The target is a PABC domain-containing protein from Adineta.

Target sequence: MSSLASELASISSPEQQKEFLGNKLFPLVLERVKHPDITSKVTGELLELDNDELCRLIDSQDALSAKIDEVKAEIEACEPLSFPK

Starting antibody Fv, with each chain numbered sequentially: VH: QVQLVQSGAEVKKPGASVKVSCRASGYTVSDYDTSWVRQAPGQGLEWMGWIYPKYGLTDYSQKLQGRVTMTTDTSTNTVYMELRTLQSDDTAVYYCARGNSGGRPWLLHWRFGVWGQGTTVTVSS VL: DVVMTQSPLSLPVTLGQPASISCRSSQSLLFKDRNDYLNWFQQGPGQSPRRLIYKASNRASGVPDRFSGSGSGTDFTLKISRVEAEDVGVYYCMQAWFLPPTFGGGTKVEIK

Predicted structure:
């Protein structure tokens, strides 16, 4: 069990588990995306994933980066005017 | 009780700057984004920008980019908005508003559930 | 920017009668989470705005149940079932998803 998965398992509330993961994810997404509003939208979509998947993504920089790009592209397809060129 | 209290009215000449304060009580200002919205006399509401101090984030409307700066003083739980190079069409009531609920930036959807009382800035020659 | 269009601009009403305000968005505000990101605010004379409705139909805390929001996508309505004297002021819709957040031009409600 990874250190992240161990910390998560000590949290009893599913809502608090998502908050814990969100606080880990947001700065990582921000570093790649740079744009605050898009960062919020991408992080929100990522948090819909299962907690096990999120732990794996947070532990793998390459996997997380690919998933961020995928989610960002999905959002851009739905709301292209929100994205800077 | 969650509350935003702004500094008092200001009268400025064209070319000057104004710095408006917005003090939060009932919550830690660094944990939430704060937007600034202005209202010219007899006009509607115009979003100016926002700051999220916890993550060091600011974003400003394209119209005001280069003239506006937003900052935070955590020791006084206060957000500031400075507008430089004032012109007569900057005359407005300036409001601060809390943007999201719960301190979760991924829920940032411009909720504006808490507003300051407004600060009248008059720019006249 | 997303354009928000309100009608009417002025709405004189009789106390105790219903009132209805329309808001139209230049972009759909309905997203895949099945929420419409449309808020309604009231601004009484000389006051700051106060949130009435969020996500198109949810009343904010402390808002009387005579206020209701409806609509989806691009067309939204705020209704006051029985207007009271304290309901005077300007009502604004706002889209709460796209950057920048943008407001409608306002609807002035006054007692006739």
């Amino acid at each position: 069990m990874s250190s992240l998965a161990s910390e998560l398992a000590s949290i009893s509330s599913p809502e608090q588990q998502k908050e814990f993961l969100g606080n880990k994810l947001f700065p990582l997404v921000l570093e790649r995306v740079k744009h605050p509003d898009i960062t919020s939208k991408v992080t929100g979509e990522l948090l819909e994933l299962d907690n096990d998947e999120l732990c794996r993504l947070i532990d793998s920089q390459d996997a997380l980066s690919a998933k961020i790009d995928e989610v960002k592209a999905e959002i851009e397809a739905c709301e292209p005017l929100s994205f800077p060129k | 009780q969650v509350q935003l209290v702004q500094s008092g009215a200001e009268v400025k000449k064209p070319g000057a700057s104004v710095k408006v304060s917005c003090r939060a009580s009932g919550y830690t200002v660094s944990d939430y984004d704060t937007s600034w919205v202005r209202q010219a006399p007899g006009q509607g509401l115009e979003w100016m920008g926002w700051i999220y101090p916890k993550y060091g984030l600011t974003d400003y409307s394209q119209k005001l980019q280069g003239r506006v700066t937003m900052t935070t003083d955590t020791s006084t739980n206060t957000v500031y908005m400075e507008l430089r190079t004032l012109q007569s069409d900057d005359t407005a009531v300036y409001y601060c508003a809390r943007g999201n609920s719960g301190g979760r930036p991924w829920l940032l959807h411009w909720r504006f559930g808490v507003w300051g009382q407004g600060t009248t800035v008059t720019v006249s020659s | 920017d997303v354009v928000m269009t309100q009608s009417p601009l002025s709405l004189p009403v009789t106390l105790g009668q219903p009132a209805s305000i329309s808001c139209r968005s230049s972009q759909s505000l309905l997203f895949k989470d099945r929420n419409d990101y449309l808020n309604w605010f009231q601004q009484g004379p000389g006051q700051s705005p106060r949130r009435l409705i969020y996500k198109a139909s949810n009343r904010a805390s402390g808002v009387p149940d005579r206020f209701s929001g409806s609509g989806s996508g691009t067309d939204f309505t705020l209704k006051i079932s029985r207007v009271e004297a304290e309901d005077v002021g300007v009502y604004y819709c706002m889209q709460a998803w796209f950057l920048p957040p943008t407001f409608g031009g306002g609807t002035k409600v006054e007692i006739k």

All structures and binding effects described here are computed, and none has been measured.

## Round 1: VH L57F

VH L57F leaves predicted binding about the same, so the starting design remains the baseline. In CDR-H2, leucine and phenylalanine both rest against target F26, L30 and P36, a nonpolar patch that seems to accept either shape. Elsewhere, VL K32 gains a salt bridge to target E74, while VL L99 loses contact with target D37.

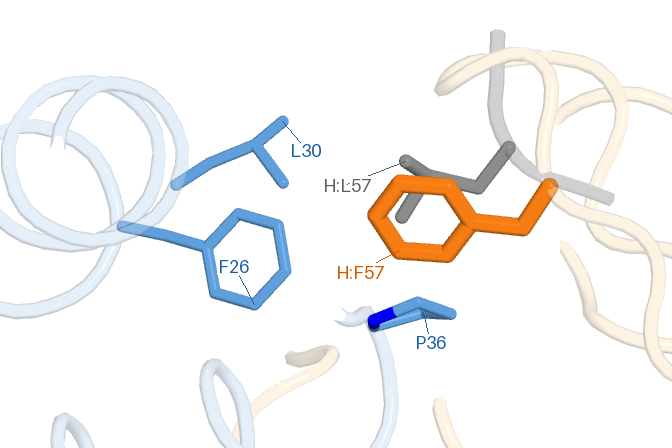
VH L57F beside target F26, L30 and P36, with the old side chain in gray, the new one in orange and target residues in blue. Dashes in these pictures mark polar contacts in a single prediction; the text counts only contacts that most of the models share.

## Round 2: VH W110E

With VH W110E, the modelled interface improves, and this variant becomes the baseline. The CDR-H3 tryptophan only grazes target D37, and the glutamate has no lasting target contact, so the benefit is probably indirect. VL F31 now packs against target E45, I75 and C78, while VH W50 loses its packing on target P36.

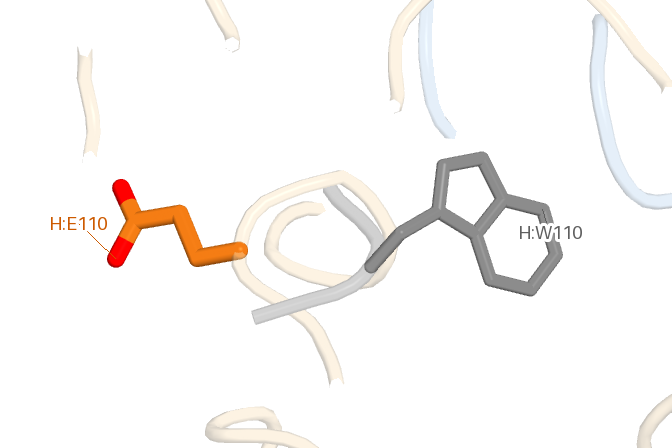
VH W110E, with the old binder laid onto the new pose and no target residue close enough to draw.

## Round 3: VH W50H + VH L108Q + VL R34H

The combination VH W50H + VH L108Q + VL R34H is predicted to bind worse and is set aside. VL R34, in CDR-L1, forms a salt bridge with target E45 that the shorter, mostly neutral histidine does not replace. VH H50 loses the tryptophan's slight contact with target D37, and VH Q108, like the leucine, stays marginal near target S40. The bridge from VH R104 to target E15 also disappears. Losing charge pairs is a plausible cost, but no substitution is isolated.

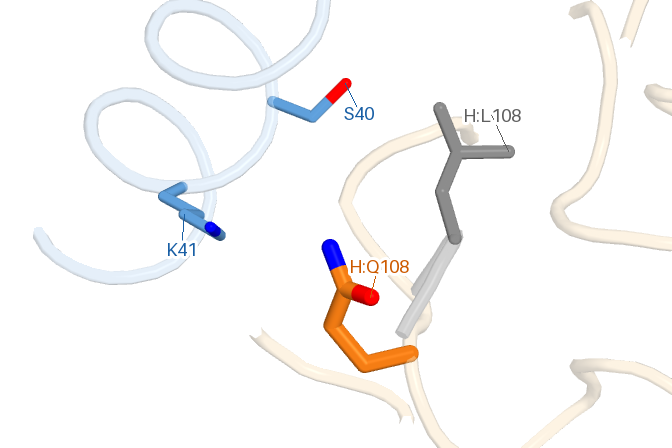
VH L108Q near target S40 and K41, with the old binder laid onto the new pose.

## Round 4: VL F31L

The prediction is essentially unchanged by VL F31L, and the baseline stays. The CDR-L1 phenylalanine lies against target E45, E74, I75 and C78, whereas leucine only brushes target E79. VL K32 picks up packing on target E45, and VH R104 switches its salt bridge from target E15 to E19. These adjustments may compensate, and the ring's contacts appear dispensable.

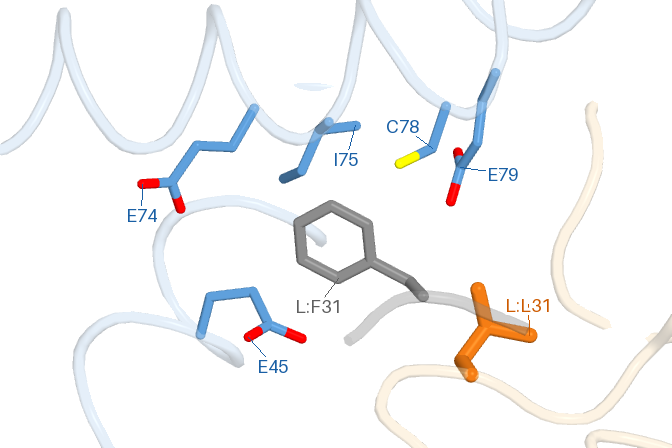
VL F31L with target E45, E74, I75, C78 and E79.

## Round 5: VL F98W

VL F98W comes out behind in the prediction and is not kept. In CDR-L3, tryptophan retains the phenylalanine's packing on target E79 and P80 and also reaches C78. VH R104 loses its bridge to target E15, but that also happens in round 4 without harm. The contacts do not explain the decline, and touching more of the target is evidently no guarantee of a gain.

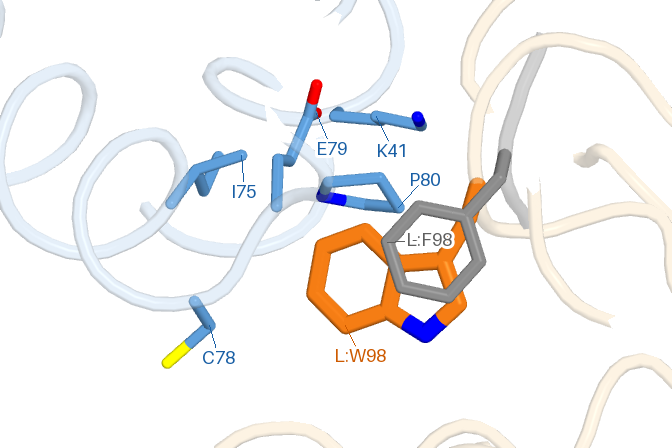
VL F98W with target K41, I75, C78, E79 and P80.

## Round 6: VH G103I + VH R104L + VH H109E

The modelled interface deteriorates sharply with VH G103I + VH R104L + VH H109E, and the variant is dropped. In the baseline CDR-H3, VH G103 grazes target N23, VH R104 pairs with target E15 and packs on E19, and VH H109 has no stable contact. The variant cannot be placed reliably on the target, so its contacts are unknown. Replacing a flexible glycine with a branched side chain could distort the loop, and the added net negative charge may suit this acidic surface poorly.

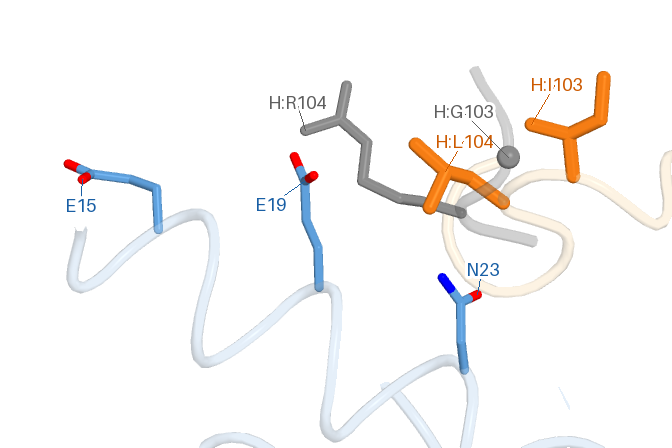
VH R104L and VH G103I with target E15, E19 and N23.

## Round 7: VL W97V

VL W97V falls far behind in the prediction, leaving the baseline in place. This CDR-L3 tryptophan packs against target K41 and forms a backbone hydrogen bond with it. With valine, no reliable binding pose emerges. A broad indole ring can lie along a lysine's hydrocarbon stem, and valine is probably too small to offer that support.

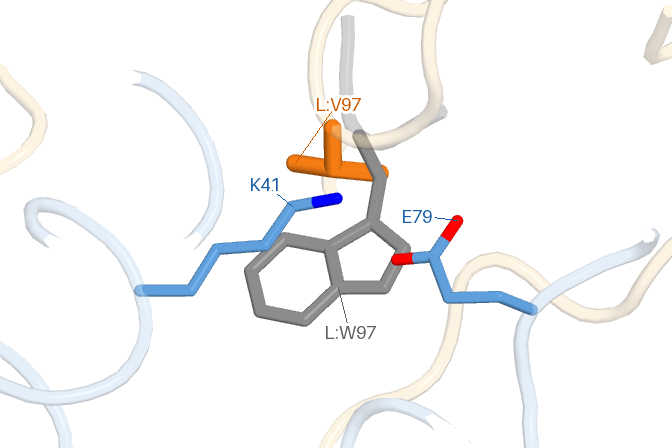
VL W97V near target K41 and E79, with the variant laid onto the earlier design's pose.

## Round 8: VH L57I

Predicted binding holds about level with VH L57I, which is not adopted. Isoleucine keeps the leucine's contacts with target F26 and P36 but no longer packs on L30. Together with round 1, this suggests that the position accommodates various sizeable hydrophobic side chains and that reaching target L30 is optional.

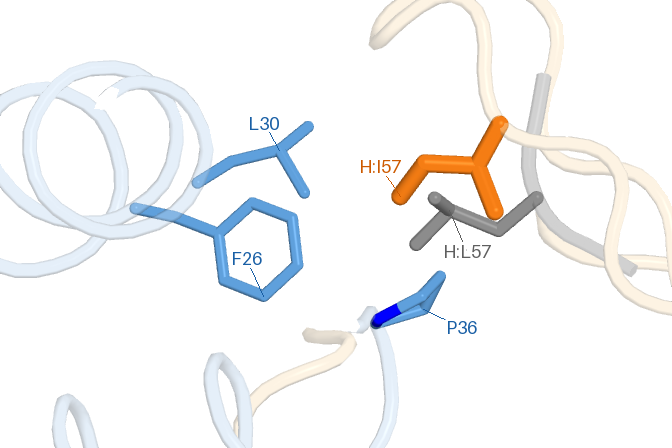
VH L57I with target F26, L30 and P36.

## Round 9: VL W97L + VL F98W + VL L99N

VL W97L + VL F98W + VL L99N is predicted to bind much worse and is discarded. VL L97 keeps the backbone hydrogen bond to target K41 but loses the tryptophan's packing. VL W98 trades target P80 for C78, and VL N99 packs on target D37 as leucine does.

Elsewhere, VL R34 loses its bridge to target E45 and VL F31 leaves target C78, while VH W50 and VH Y55 gain target P36 and P27, respectively. Round 7 makes the missing indole a likely contributor, although VL F98W is also unfavorable alone.

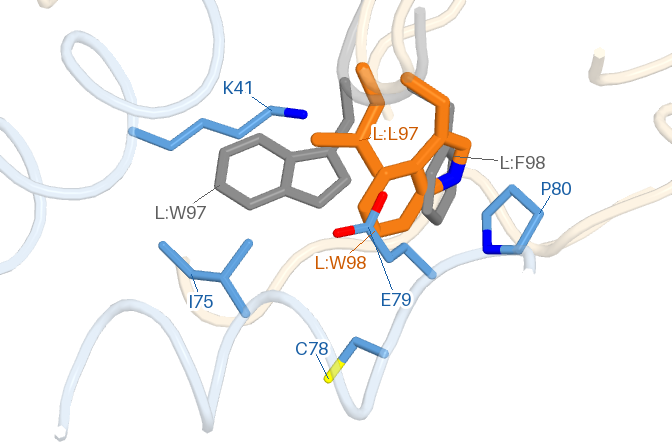
VL F98W and VL W97L with target K41, I75, C78, E79 and P80.

## Round 10: VH R111N

Under VH R111N the modelled interface deteriorates, so the baseline retains arginine. That CDR-H3 residue forms a salt bridge with target D37, whereas the shorter, uncharged asparagine makes no persistent contact. New packing of VH W50 on target P36 and VH Y55 on target P27 does not make up the difference, suggesting that the positive charge is useful here.

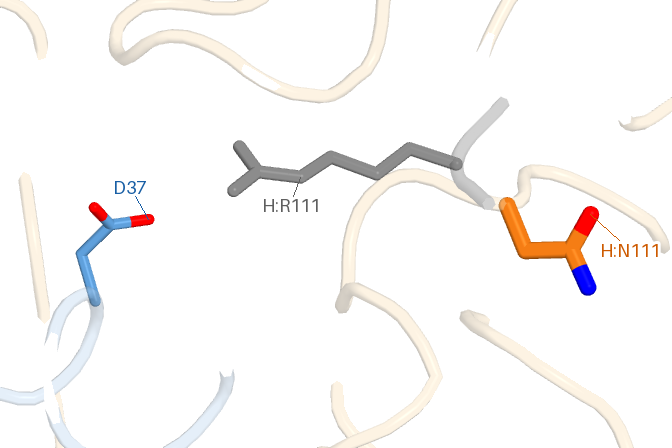
VH R111N with target D37.

## Round 11: VL W97F

VL W97F is predicted to bind far worse and is not carried forward. The binder shifts on the target: phenylalanine packs on target I38, K41 and I75, and the backbone hydrogen bond moves from target K41 to H35. VH W50 gains target P36 and VL L99 gains target H35, but VH W106 loses target T43, VL F31 loses target C78, and VH R104 loses its bridge to target E15.

Aromatic character alone thus seems insufficient. The indole's size, shape or hydrogen-bonding nitrogen may be what holds the baseline pose.

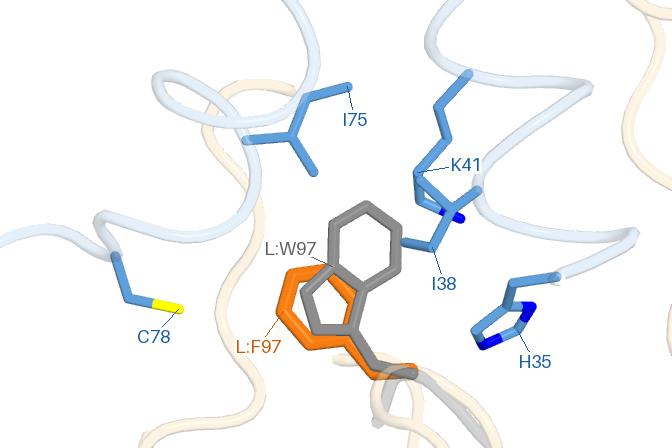
VL W97F with target H35, I38, K41, I75 and C78, with the old binder laid onto the new pose.

## Round 12: VH D59S + VH L108D + VL L99R

The prediction puts VH D59S + VH L108D + VL L99R far behind the baseline, which stands. VL R99 keeps the leucine's packing on target D37 and adds a salt bridge to it. VH S59 still skims target D37 but no longer H35, and VH D108 skims target S40 as leucine does. VH R104 loses its bridge to target E15.

These contacts leave the size of the decline unexplained. Aspartate at VH 108 might be costly to shield from water, but the substitutions cannot be judged separately.

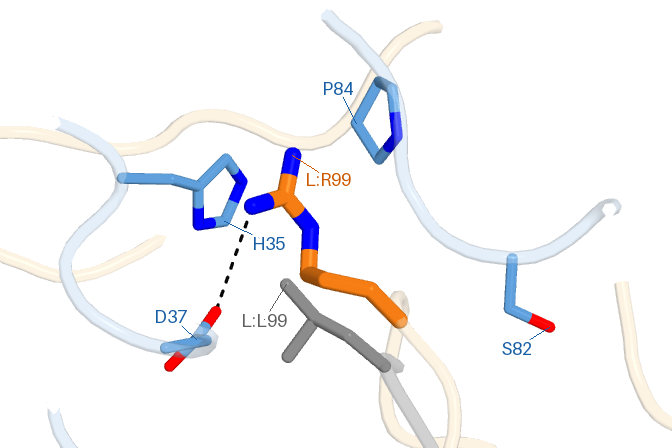
VL L99R with target H35, D37, S82 and P84.

## Round 13: VH Y52L + VH G103A + VL L99N

VH Y52L + VH G103A + VL L99N comes out ahead in the prediction, and all three substitutions enter the baseline. In CDR-H2, VH L52 packs on target F26, where tyrosine has no consistent contact. VH A103 grazes target N23 as glycine does, and VL N99 preserves the packing on target D37.

Leucine suits the nonpolar ring, alanine may steady CDR-H3, and asparagine offers a polar neighbor to an aspartate. Any of these could contribute, since none is tested alone.

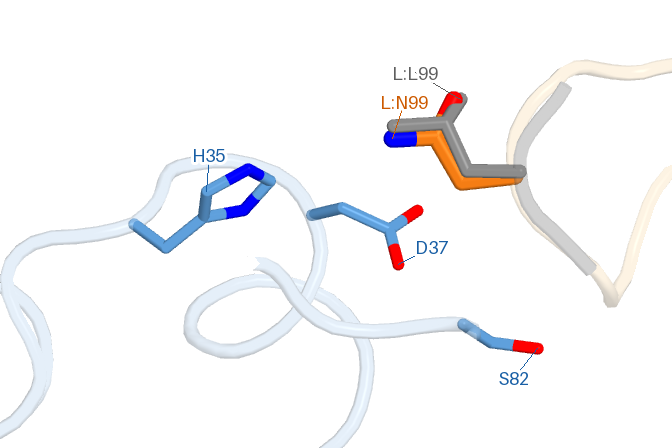
VL L99N with target H35, D37 and S82.

## Round 14: VH D59E

VH D59E makes little difference to predicted binding, and aspartate stays. In CDR-H2 it lightly touches target H35, P36 and D37, while the longer glutamate brings its negative charge close to target D37. VL F98 also gains packing on target P80. Any repulsion appears to be small or offset.

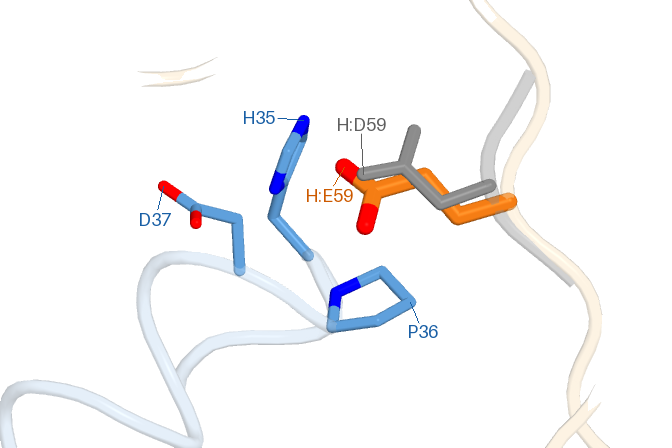
VH D59E with target H35, P36 and D37.

## Round 15: VL F31Y

The modelled interface deteriorates with VL F31Y, so phenylalanine is retained. Tyrosine keeps the contact with target E45 but loses E74, I75 and C78. Lost packing is an incomplete explanation, because leucine gives up these contacts without penalty in round 4, on an earlier baseline. The added hydroxyl may instead fit poorly at this partly nonpolar, partly acidic site.

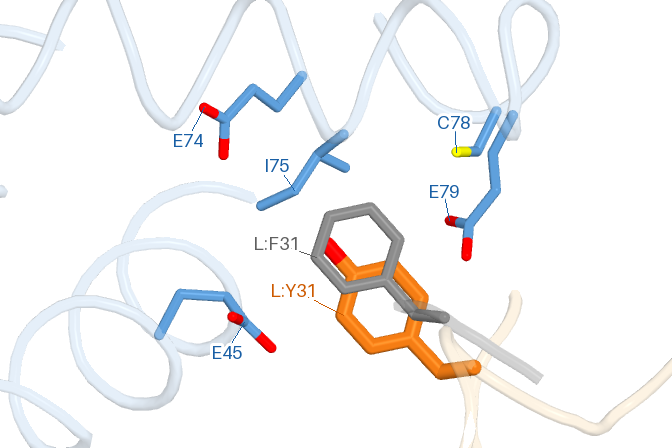
VL F31Y with target E45, E74, I75, C78 and E79.

## Round 16: VH R104L + VH H109E + VL A60D

VH R104L + VH H109E + VL A60D is predicted to bind worse and is left behind. VH L104 packs on target E19, as arginine does in this baseline, and neither VH 109 nor VL 60 has a steady target contact before or after. VH L108 loses its packing on target K41.

Each substitution makes the binder more negative, which may be unfavorable against an acidic target even at a distance. The survival of a pose hints that VH G103I contributes to the larger decline in round 6, though the backgrounds differ.

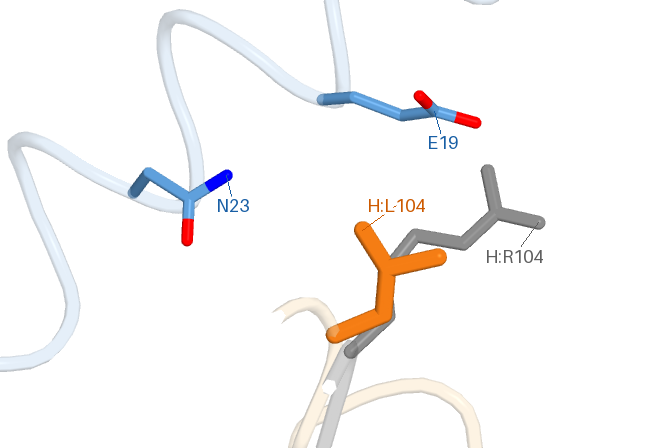
VH R104L with target E19 and N23.

## Round 17: VH L57I + VL F98S + VL N99P

With VH L57I + VL F98S + VL N99P, the modelled interface deteriorates greatly, and the baseline is unchanged. The pose moves. VH I57 keeps target L30 and P36 but loses F26, VL S98 gives up target E79 and only brushes K41, and VL P99 moves from target D37 to H35 and I38.

VH W106 exchanges target N23 and F26 for G44, and VL F31 loses target E74. New contacts of VH D59 with target P36 and of the VH A103 backbone with target N23 do not compensate. Since VH L57I alone is neutral in round 8, the likelier cause is the CDR-L3 pair, which removes a ring and constrains the backbone.

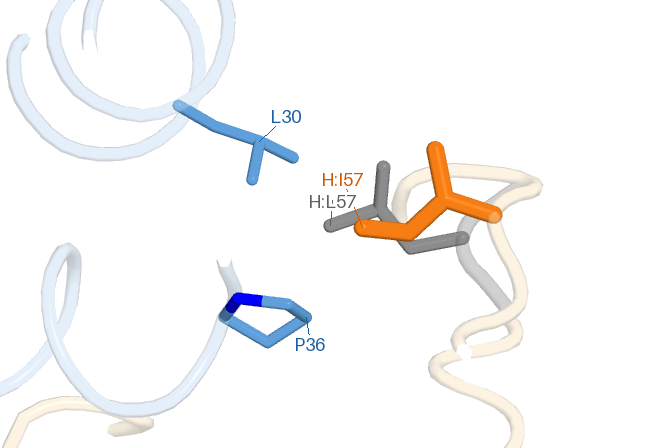
VH L57I with target L30 and P36, with the old binder laid onto the new pose.

## Round 18: VH K54E + VL N35T + VL F98V

VH K54E + VL N35T + VL F98V comes out behind in the prediction and is not taken up. The charge reversal in CDR-H2 removes a hydrogen bond from VH K54 to target N23. VL T35 loses the asparagine's faint contact with target E45, and VL V98 only skims target K41, E79 and S82, where phenylalanine packs on E79. Both the lost hydrogen bond and the reduced packing could matter.

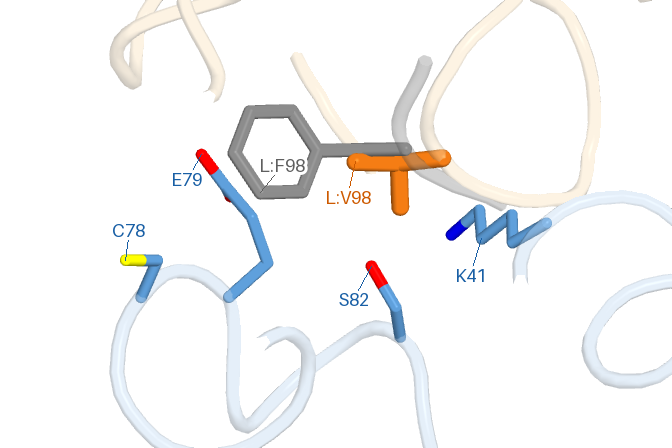
VL F98V with target K41, C78, E79 and S82.

## What the target wants from a binder

The best design is the round 13 baseline, carrying VH Y52L + VH G103A + VH W110E + VL L99N. It is predicted to bind far better than the starting design, with moderate confidence in the modelled interface.

Final design: VH: QVQLVQSGAEVKKPGASVKVSCRASGYTVSDYDTSWVRQAPGQGLEWMGWILPKYGLTDYSQKLQGRVTMTTDTSTNTVYMELRTLQSDDTAVYYCARGNSGARPWLLHERFGVWGQGTTVTVSS VL: DVVMTQSPLSLPVTLGQPASISCRSSQSLLFKDRNDYLNWFQQGPGQSPRRLIYKASNRASGVPDRFSGSGSGTDFTLKISRVEAEDVGVYYCMQAWFNPPTFGGGTKVEIK

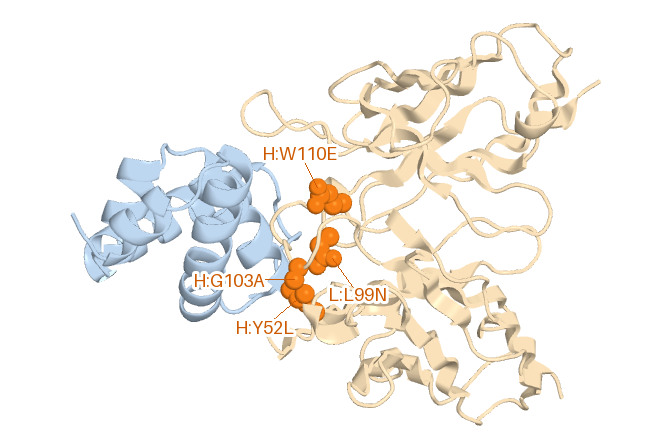
The whole final complex, with the target in pale blue, the binder in pale orange and side chains that differ from the start as orange spheres.

The predictions most clearly favor tryptophan at VL 97, which packs on and hydrogen-bonds with target K41 and E79 in the final model. Every variant replacing it falls far behind. Next to it, phenylalanine is preferred at VL 98, while VL 31 accepts phenylalanine or leucine more readily than tyrosine.

The nonpolar patch of target F26, L30 and P36 is covered by VH W50, L52, Y55 and L57, with latitude among hydrophobic side chains at VH 57. VH P105 and W106 also meet target F26, and VH W106 extends across target G22, N23, T43 and L47. These two CDR-H3 residues look central but are never varied.

Around these contacts, the predictions favor positive side chains facing acidic ones: VL K32 and R34 near target E45, and VH R111 near target D37, the only one tested alone. They also favor retaining VH K54 beside target N23 and a small residue at VH 103, though that evidence comes from combined substitutions. The changes to avoid are replacing VL W97, resizing VL F98 and stripping away these positive charges. Added negative charge calls for caution, although glutamate is favored over tryptophan at VH 110, where it makes no steady contact with the target.